Designing a minibinder for an arginine-rich site on an Mrr domain protein

This site asks a binder to make close contact with a surface that is mostly loop and crowded with arginines. Arginine is long, flexible and well hydrated, so covering it has a cost that must be repaid, either by pairing its charge or by fitting against its aliphatic stem. A few acidic and nonpolar residues lie among the arginines and complicate the pattern. The target is a restriction endonuclease type IV Mrr domain-containing protein from Aspergillaceae, possibly a single domain of the full protein. Every structure and binding effect described here comes from computation, not from experiment.

Target sequence: MSLYLSIPAISNEINRIRRSRYESVLYGVWTSILTWQFPVTEGYVTCPQARHGSQSGERGWSDLHTYHYPNGSNTADRFLFVQCKRRGGPATWRDGLDQLLRYVRATHRTRRYGRRSPVYGILCVGEMVRLYKYHDPTRTLRPFAPPGLATGDEWNIRLDARKVQRILNYILRHH

Starting binder sequence: MLYNELEALYNRLFAMAEESTDPKEHKLLKRAINAVKIAQMAWADEHGGIPGVSKEEDERDRRDDERGR

Backbone model:
Amino acid sequence: MSLYLSIPAISNEINRIRRSRYESVLYGVWTSILTWQFPVTEGYVTCPQARHGSQSGERGWSDLHTYHYPNGSNTADRFLFVQCKRRGGPATWRDGLDQLLRYVRATHRTRRYGRRSPVYGILCVGEMVRLYKYHDPTRTLRPFAPPGLATGDEWNIRLDARKVQRILNYILRHH
Amino acid sequence: MLYNELEALYNRLFAMAEESTDPKEHKLLKRAINAVKIAQMAWADEHGGIPGVSKEEDERDRRDDERGR
Repeated sequence: MSLYLSIPAISNEINRIRRSRYESVLYGVWTSILTWQFPVTEGYVTCPQARHGSQSGERGWSDLHTYHYPNGSNTADRFLFVQCKRRGGPATWRDGLDQLLRYVRATHRTRRYGRRSPVYGILCVGEMVRLYKYHDPTRTLRPFAPPGLATGDEWNIRLDARKVQRILNYILRHH
Repeated sequence: MLYNELEALYNRLFAMAEESTDPKEHKLLKRAINAVKIAQMAWADEHGGIPGVSKEEDERDRRDDERGR
């Protein structure tokens, strides 16, 4: 019965979304949620504001990504990428998705068929959340939903907190 | 002022969405909530701030945003 809204610090940060004109409040919200959901004691690391190393600058930026060191390994699985945008309409969603896709592609340039673990993308615009899964054959991010939720749907981080929590739980179990 | 009237509208729509059991209705209410918030943020950008948020708090958030880029 874990819910990120039940954590007072996370709830307080989510309330700040409405009280700030700045995108970085969203970074704090998602850093808090992700570090709580994917704990370091279980081998997870969330890297905020990572510059994805590219000497040419062709890779891309994401606001956050989470990776996992399984079974004491020193090789990490980079399975979750989060892009945040302050507010906006369709163009903002499109730009955000494009940025997120560039980072996933740069991180997962070559993947072998049948050996590929799932990779997820979360795009957050203000209070609204969309979920994507990387589709290796087309090298695109496609709208995705766990069982019981509608593909192509979008969720409000406050109103739909239980559904967003189900998404996070699904990702934790299926990466 | 308009921001505060929009905030009252946002809160009313939010309460309606919390109580709604119809998925189609819930989706429409979320769209309305988002549209109101977009208008509120446009107002805040035009007027240099959000009512009820101190200049100190706004400046702190601005600095944090610059460092996070």

The binder has 69 residues and three helices. In the starting model, helix 1 lies against target R18, R158 and L159, while helix 2 runs from target D160 to R86 and R87. The following loop covers target R19 to R21, and helix 3 meets target R16 and Y22 to S24. Each variant makes one substitution in the best design so far and is compared with that design.

The first variant is F14Y, in helix 1, where the phenylalanine rests against target R158 and L159. With F14Y, the binder likely ranks alongside the starting design, which is retained. Tyrosine keeps both contacts and adds a hydrogen bond to R158, while binder D61 loses its bond to target S20. The shared ring probably does the useful work, and the new bond may only replace one with water.

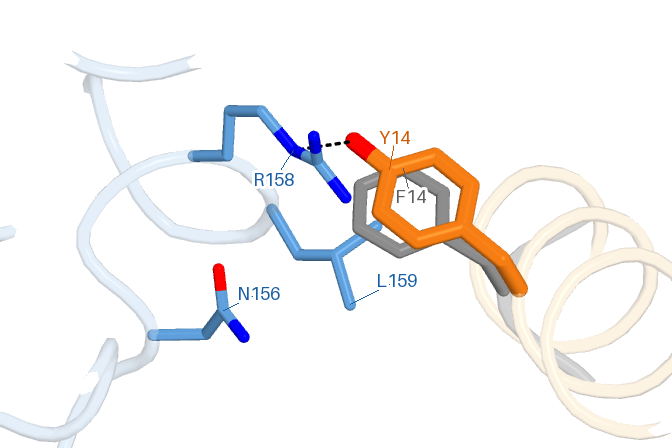
F14Y beside target N156, R158 and L159, with the old side chain in gray, the new one in orange and target residues in blue. Each close-up shows one of several predicted models, with close polar atoms joined by dashes; some don't hold up in repeat predictions, and the text doesn't count them.

D65Y changes a helix 3 aspartate that touches target Y22 and S24 and hydrogen bonds to the backbone of E23 and S24. Predicted binding stays put, and the substitution is not kept. The tyrosine lies against target Y22 and E23 without those bonds, and binder D58 loses touch with Y22. Contact from the ring may roughly make up for the lost polar interactions.

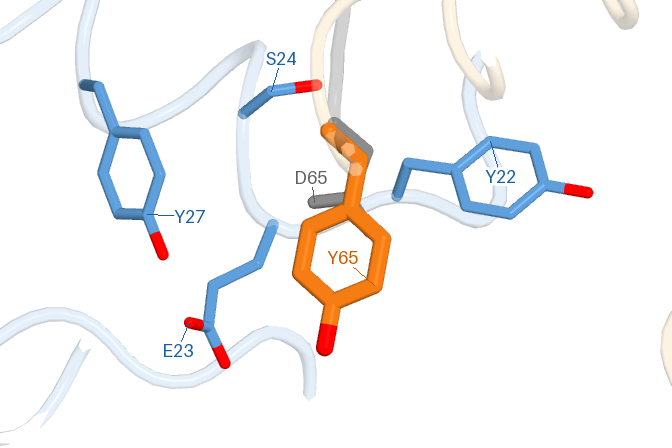
D65Y with target Y22, E23, S24 and Y27.

E57M replaces a helix 3 glutamate that forms a salt bridge with target R19. The computed result is that binding holds steady, so E57 stays. Methionine finds no lasting partner on the target. The bridge therefore seems to be worth little, as is common for ion pairs that compete with water.

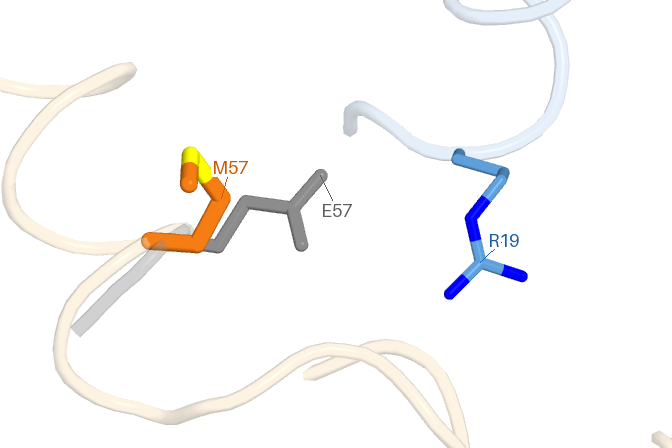
E57M and target R19.

D58E lengthens another helix 3 acid, which pairs with target R21 and both touches and hydrogen bonds to target Y22. This variant likely ranks level with the starting design and is set aside. Glutamate reproduces all of these interactions, suggesting that the site can absorb an extra methylene when the carboxylate remains.

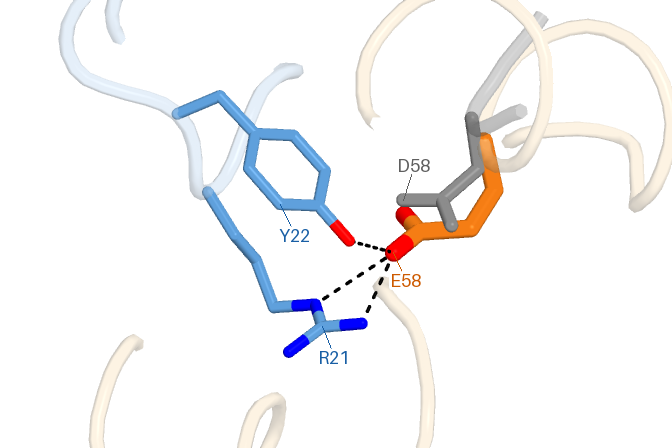
D58E with target R21 and Y22.

A44R alters helix 2 where a small alanine sits against target R21. Predicted binding drops sharply, and A44 is retained. The complex cannot be modelled reliably, so there are no new contacts to interpret. A plausible cause is that a long, positive side chain crowds and repels the target arginine.

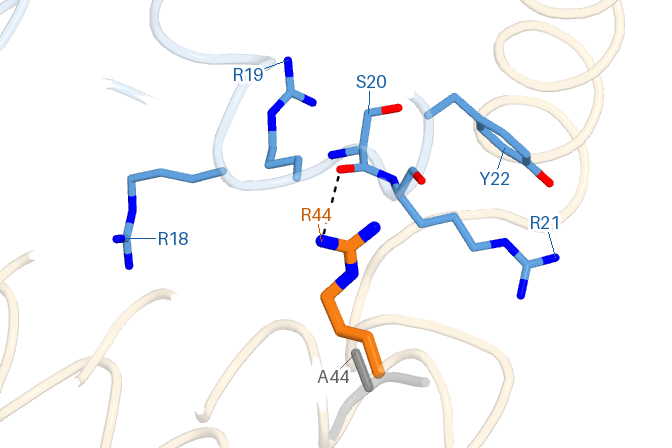
A44R with the target stretch from R18 to Y22.

M41D, a turn earlier in helix 2, replaces a methionine that leans on target R87. Here binding is predicted to improve, and the variant becomes the best design so far. The aspartate still touches R87. Nearby, binder Q40 gains a hydrogen bond to target R18, and binder K37 gives up a close approach to that arginine's like charge and now contacts target E127. An acid probably suits the positive patch at R86 and R87 better than methionine does, and the rearranged neighbors may also help.

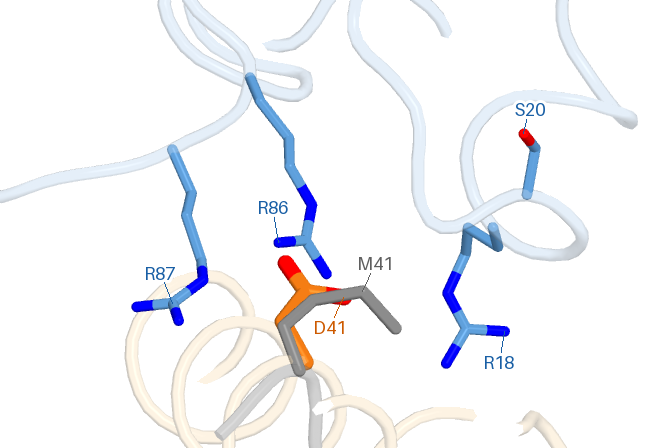
M41D among target R18, S20, R86 and R87.

On this background, D65N removes the charge from the aspartate that touches target Y22 and S24 and bonds to the S24 backbone. The binder likely ranks alongside the best design so far, and D65 stays. Asparagine makes the same contacts. An amide can hydrogen bond to backbone too, so the charge appears dispensable here, consistent with the tyrosine result.

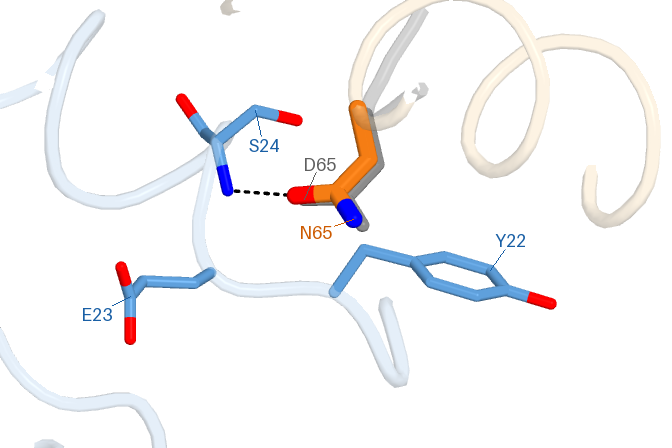
D65N beside target Y22, E23 and S24.

I33K changes a helix 2 isoleucine that only grazes target E127, N156 and L159. Modelled binding goes down steeply, and the substitution is dropped. The lysine just brushes target M128 and E154, and the whole binder shifts. Binder E7 and Y10 lose target R18, Y10 also loses its bond to target E127, and binder E18 comes close to the like charge of target D160. The isoleucine may support the fit of the first two helices in a way that a charged, flexible chain cannot.

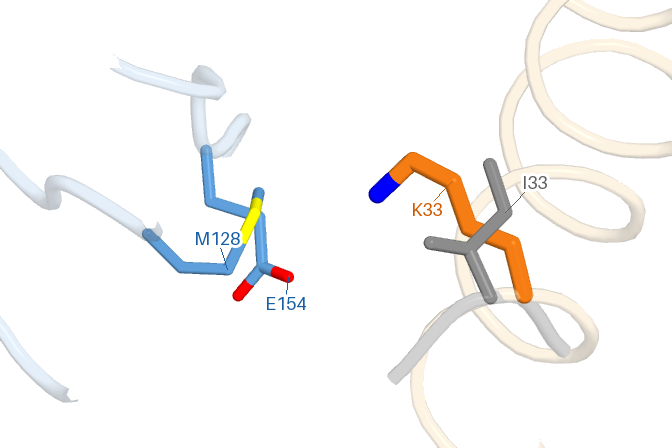
I33K near target M128 and E154, with the old binder laid onto the new pose.

Next door, N34H replaces an asparagine in contact with target M128. The prediction is that binding holds steady, and N34 is retained. Histidine touches target V125 as well as M128, but binder H26 and K30 lose contact with target L159. The gain and the losses may cancel.

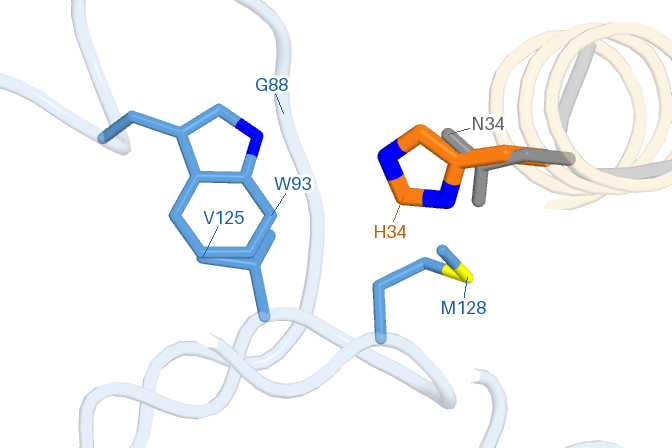
N34H with target G88, W93, V125 and M128.

D45R reverses the charge of a helix 2 aspartate that now forms salt bridges with target R86 and R87. This variant likely ranks far below the best design so far and is discarded. The arginine makes no persistent contact with the target, and binder H26, N34 and K37 lose contacts further along the helix. Trading attraction for repulsion at this basic patch is the likely cause.

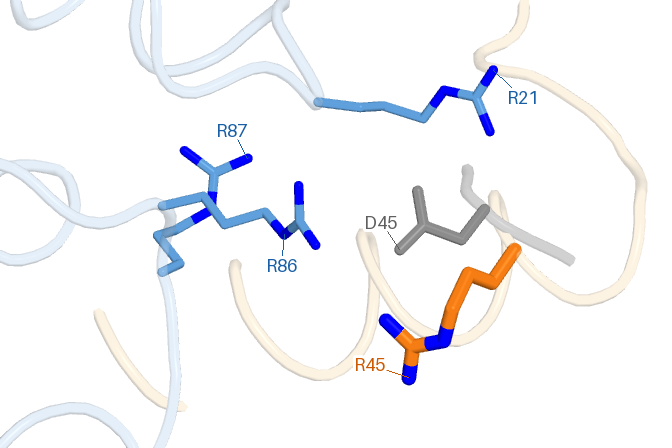
D45R with target R21, R86 and R87.

R62V shortens a helix 3 arginine that lies against target Y22. Predicted binding falls a long way, so R62 stays. Valine still touches Y22, but binder D58 loses its hydrogen bond to that tyrosine, and binder Q40 loses its bond to target R18. Arginine can cover an aromatic ring more broadly than valine and is better suited to a helix, and either property could matter.

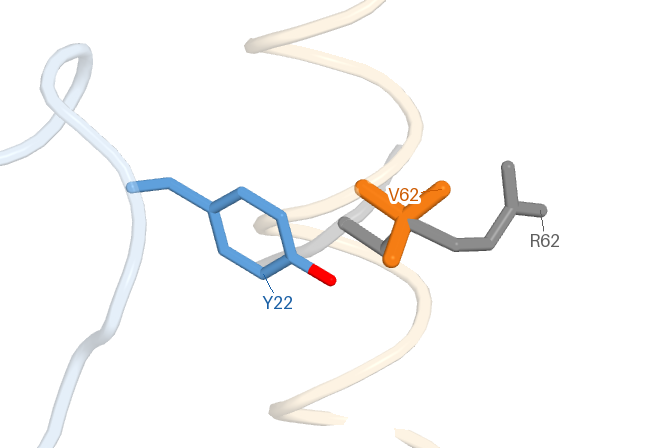
R62V and target Y22.

V53A trims a valine in the binder loop that rests on target R19. In the prediction, binding deteriorates greatly, and the valine is kept. Alanine no longer holds contact with R19, and binder H26 and K30 lose target L159 at the far end of the interface. The valine's branched side chain probably seats the loop against the arginine's stem.

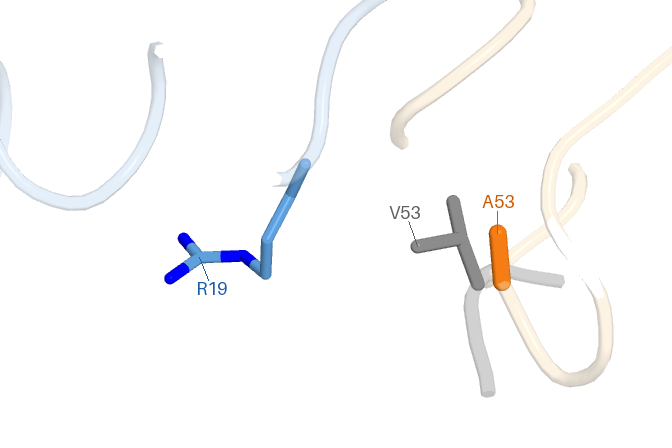
V53A and target R19.

Y3L changes a tyrosine near the start of helix 1 that makes only glancing contact with target R18. The binder likely ranks far below the best design so far, and Y3 stays. Leucine has no stable contact with the target. So small a change in contacts does not explain so large an effect.

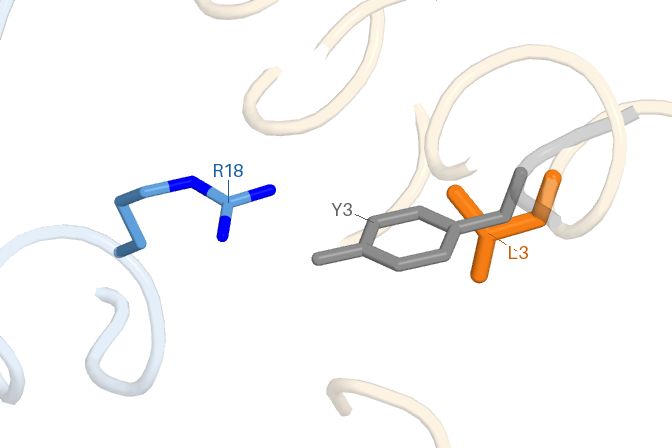
Y3L and target R18.

F14I puts a branched aliphatic side chain in place of the ring that touches target R158 and L159. Computed binding goes down heavily, and F14 is retained. Isoleucine keeps L159 but loses R158, and binder K30 slips off L159. Since tyrosine is tolerated here, the position appears to need an aromatic ring broad enough to reach both target residues.

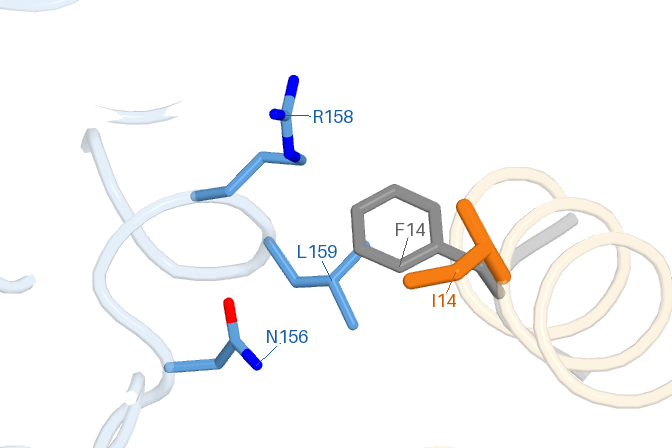
F14I beside target N156, R158 and L159.

G68T adds a side chain near the binder's C terminus, where the glycine backbone currently hydrogen bonds to target W61. Binding is expected to hold steady, and the substitution is not adopted. Threonine gives up that bond and touches target S24 and Y27 instead. The chain end is probably mobile enough that neither arrangement counts for much.

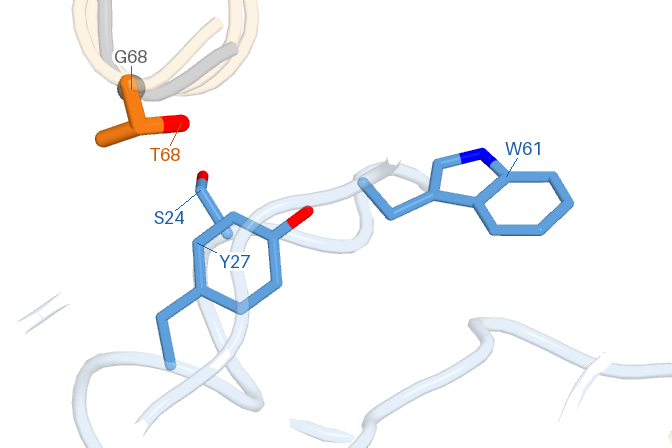
G68T with target S24, Y27 and W61.

V53Y enlarges the loop valine that sits against target R19. This variant likely ranks far below the best design so far, so V53 again stays. The tyrosine only skims target R16 and R19, while binder I50 loses target R21 and the backbone of binder G52 loses its bond to R19. Together with the alanine result, this suggests a close size requirement: too little side chain loses contact, and too much disturbs the loop.

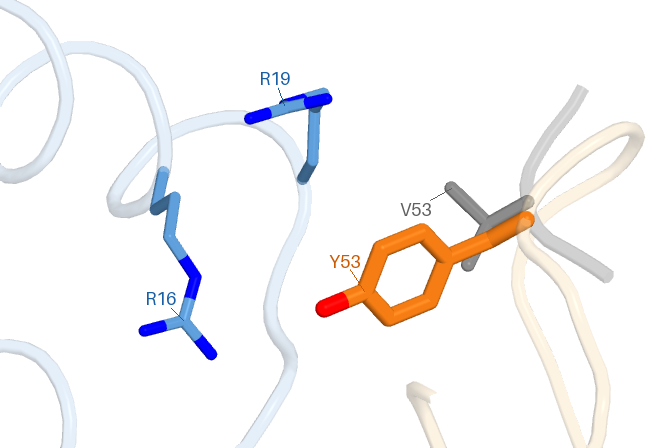
V53Y with target R16 and R19.

H26Y changes a helix 2 histidine that touches target L159 and hydrogen bonds to target D160. Predicted binding goes up, and this variant becomes the best design so far, carrying M41D with it. Tyrosine keeps the hydrogen bond and also lies against D160, although neither it nor binder K30 now contacts L159. The longer ring may place a good donor on the carboxylate while covering more of that residue.

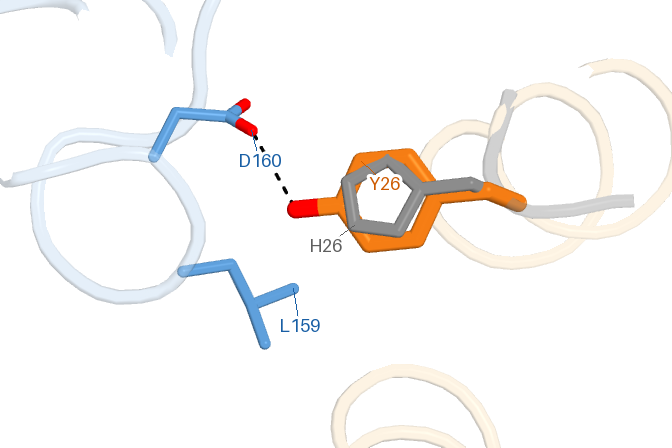
H26Y with target L159 and D160.

D65N is then tested on this background, where the aspartate still touches target Y22 and S24 and bonds to the S24 backbone. Modelled binding holds steady, and D65 remains. Asparagine preserves those interactions and adds a hydrogen bond from its own backbone to S24. Once more, the position seems indifferent to whether it carries a charge.

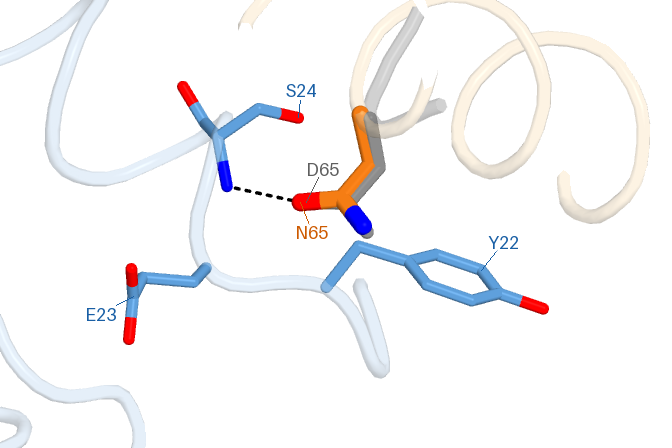
D65N in the H26Y background, beside target Y22, E23 and S24.

The best design overall is H26Y/M41D, which is predicted to bind better than the starting design and has a confidently modelled interface. In that model, binder D41 touches target R86 and R87 and joins binder D45 in forming a salt bridge to R86.

Final binder sequence: MLYNELEALYNRLFAMAEESTDPKEYKLLKRAINAVKIAQDAWADEHGGIPGVSKEEDERDRRDDERGR

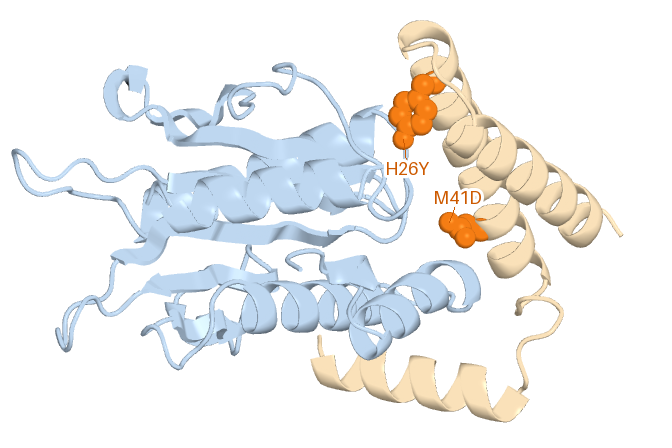
The final complex, with the target in pale blue, the binder in pale orange and the side chains changed by H26Y/M41D as orange spheres.

For this target, the predictions favor acids at binder positions 41 and 45, facing target R86 and R87, and a small residue at 44, against target R21. They favor an aromatic ring at binder 14 across target R158 and L159, tyrosine at binder 26 on target D160, a valine-sized side chain at binder 53 on target R19, and arginine over valine at binder 62 beside target Y22. Binder Y3 and I33 are worth preserving despite their slight contacts. Binder positions 34, 57, 65 and 68 tolerate the substitutions tried, and either acid serves at 58, but an added hydrogen bond or contact does not by itself bring a predicted gain. The changes to avoid are positive charge at binder 33, 44 or 45, loss of the ring at 14, and a much smaller or larger side chain at 53.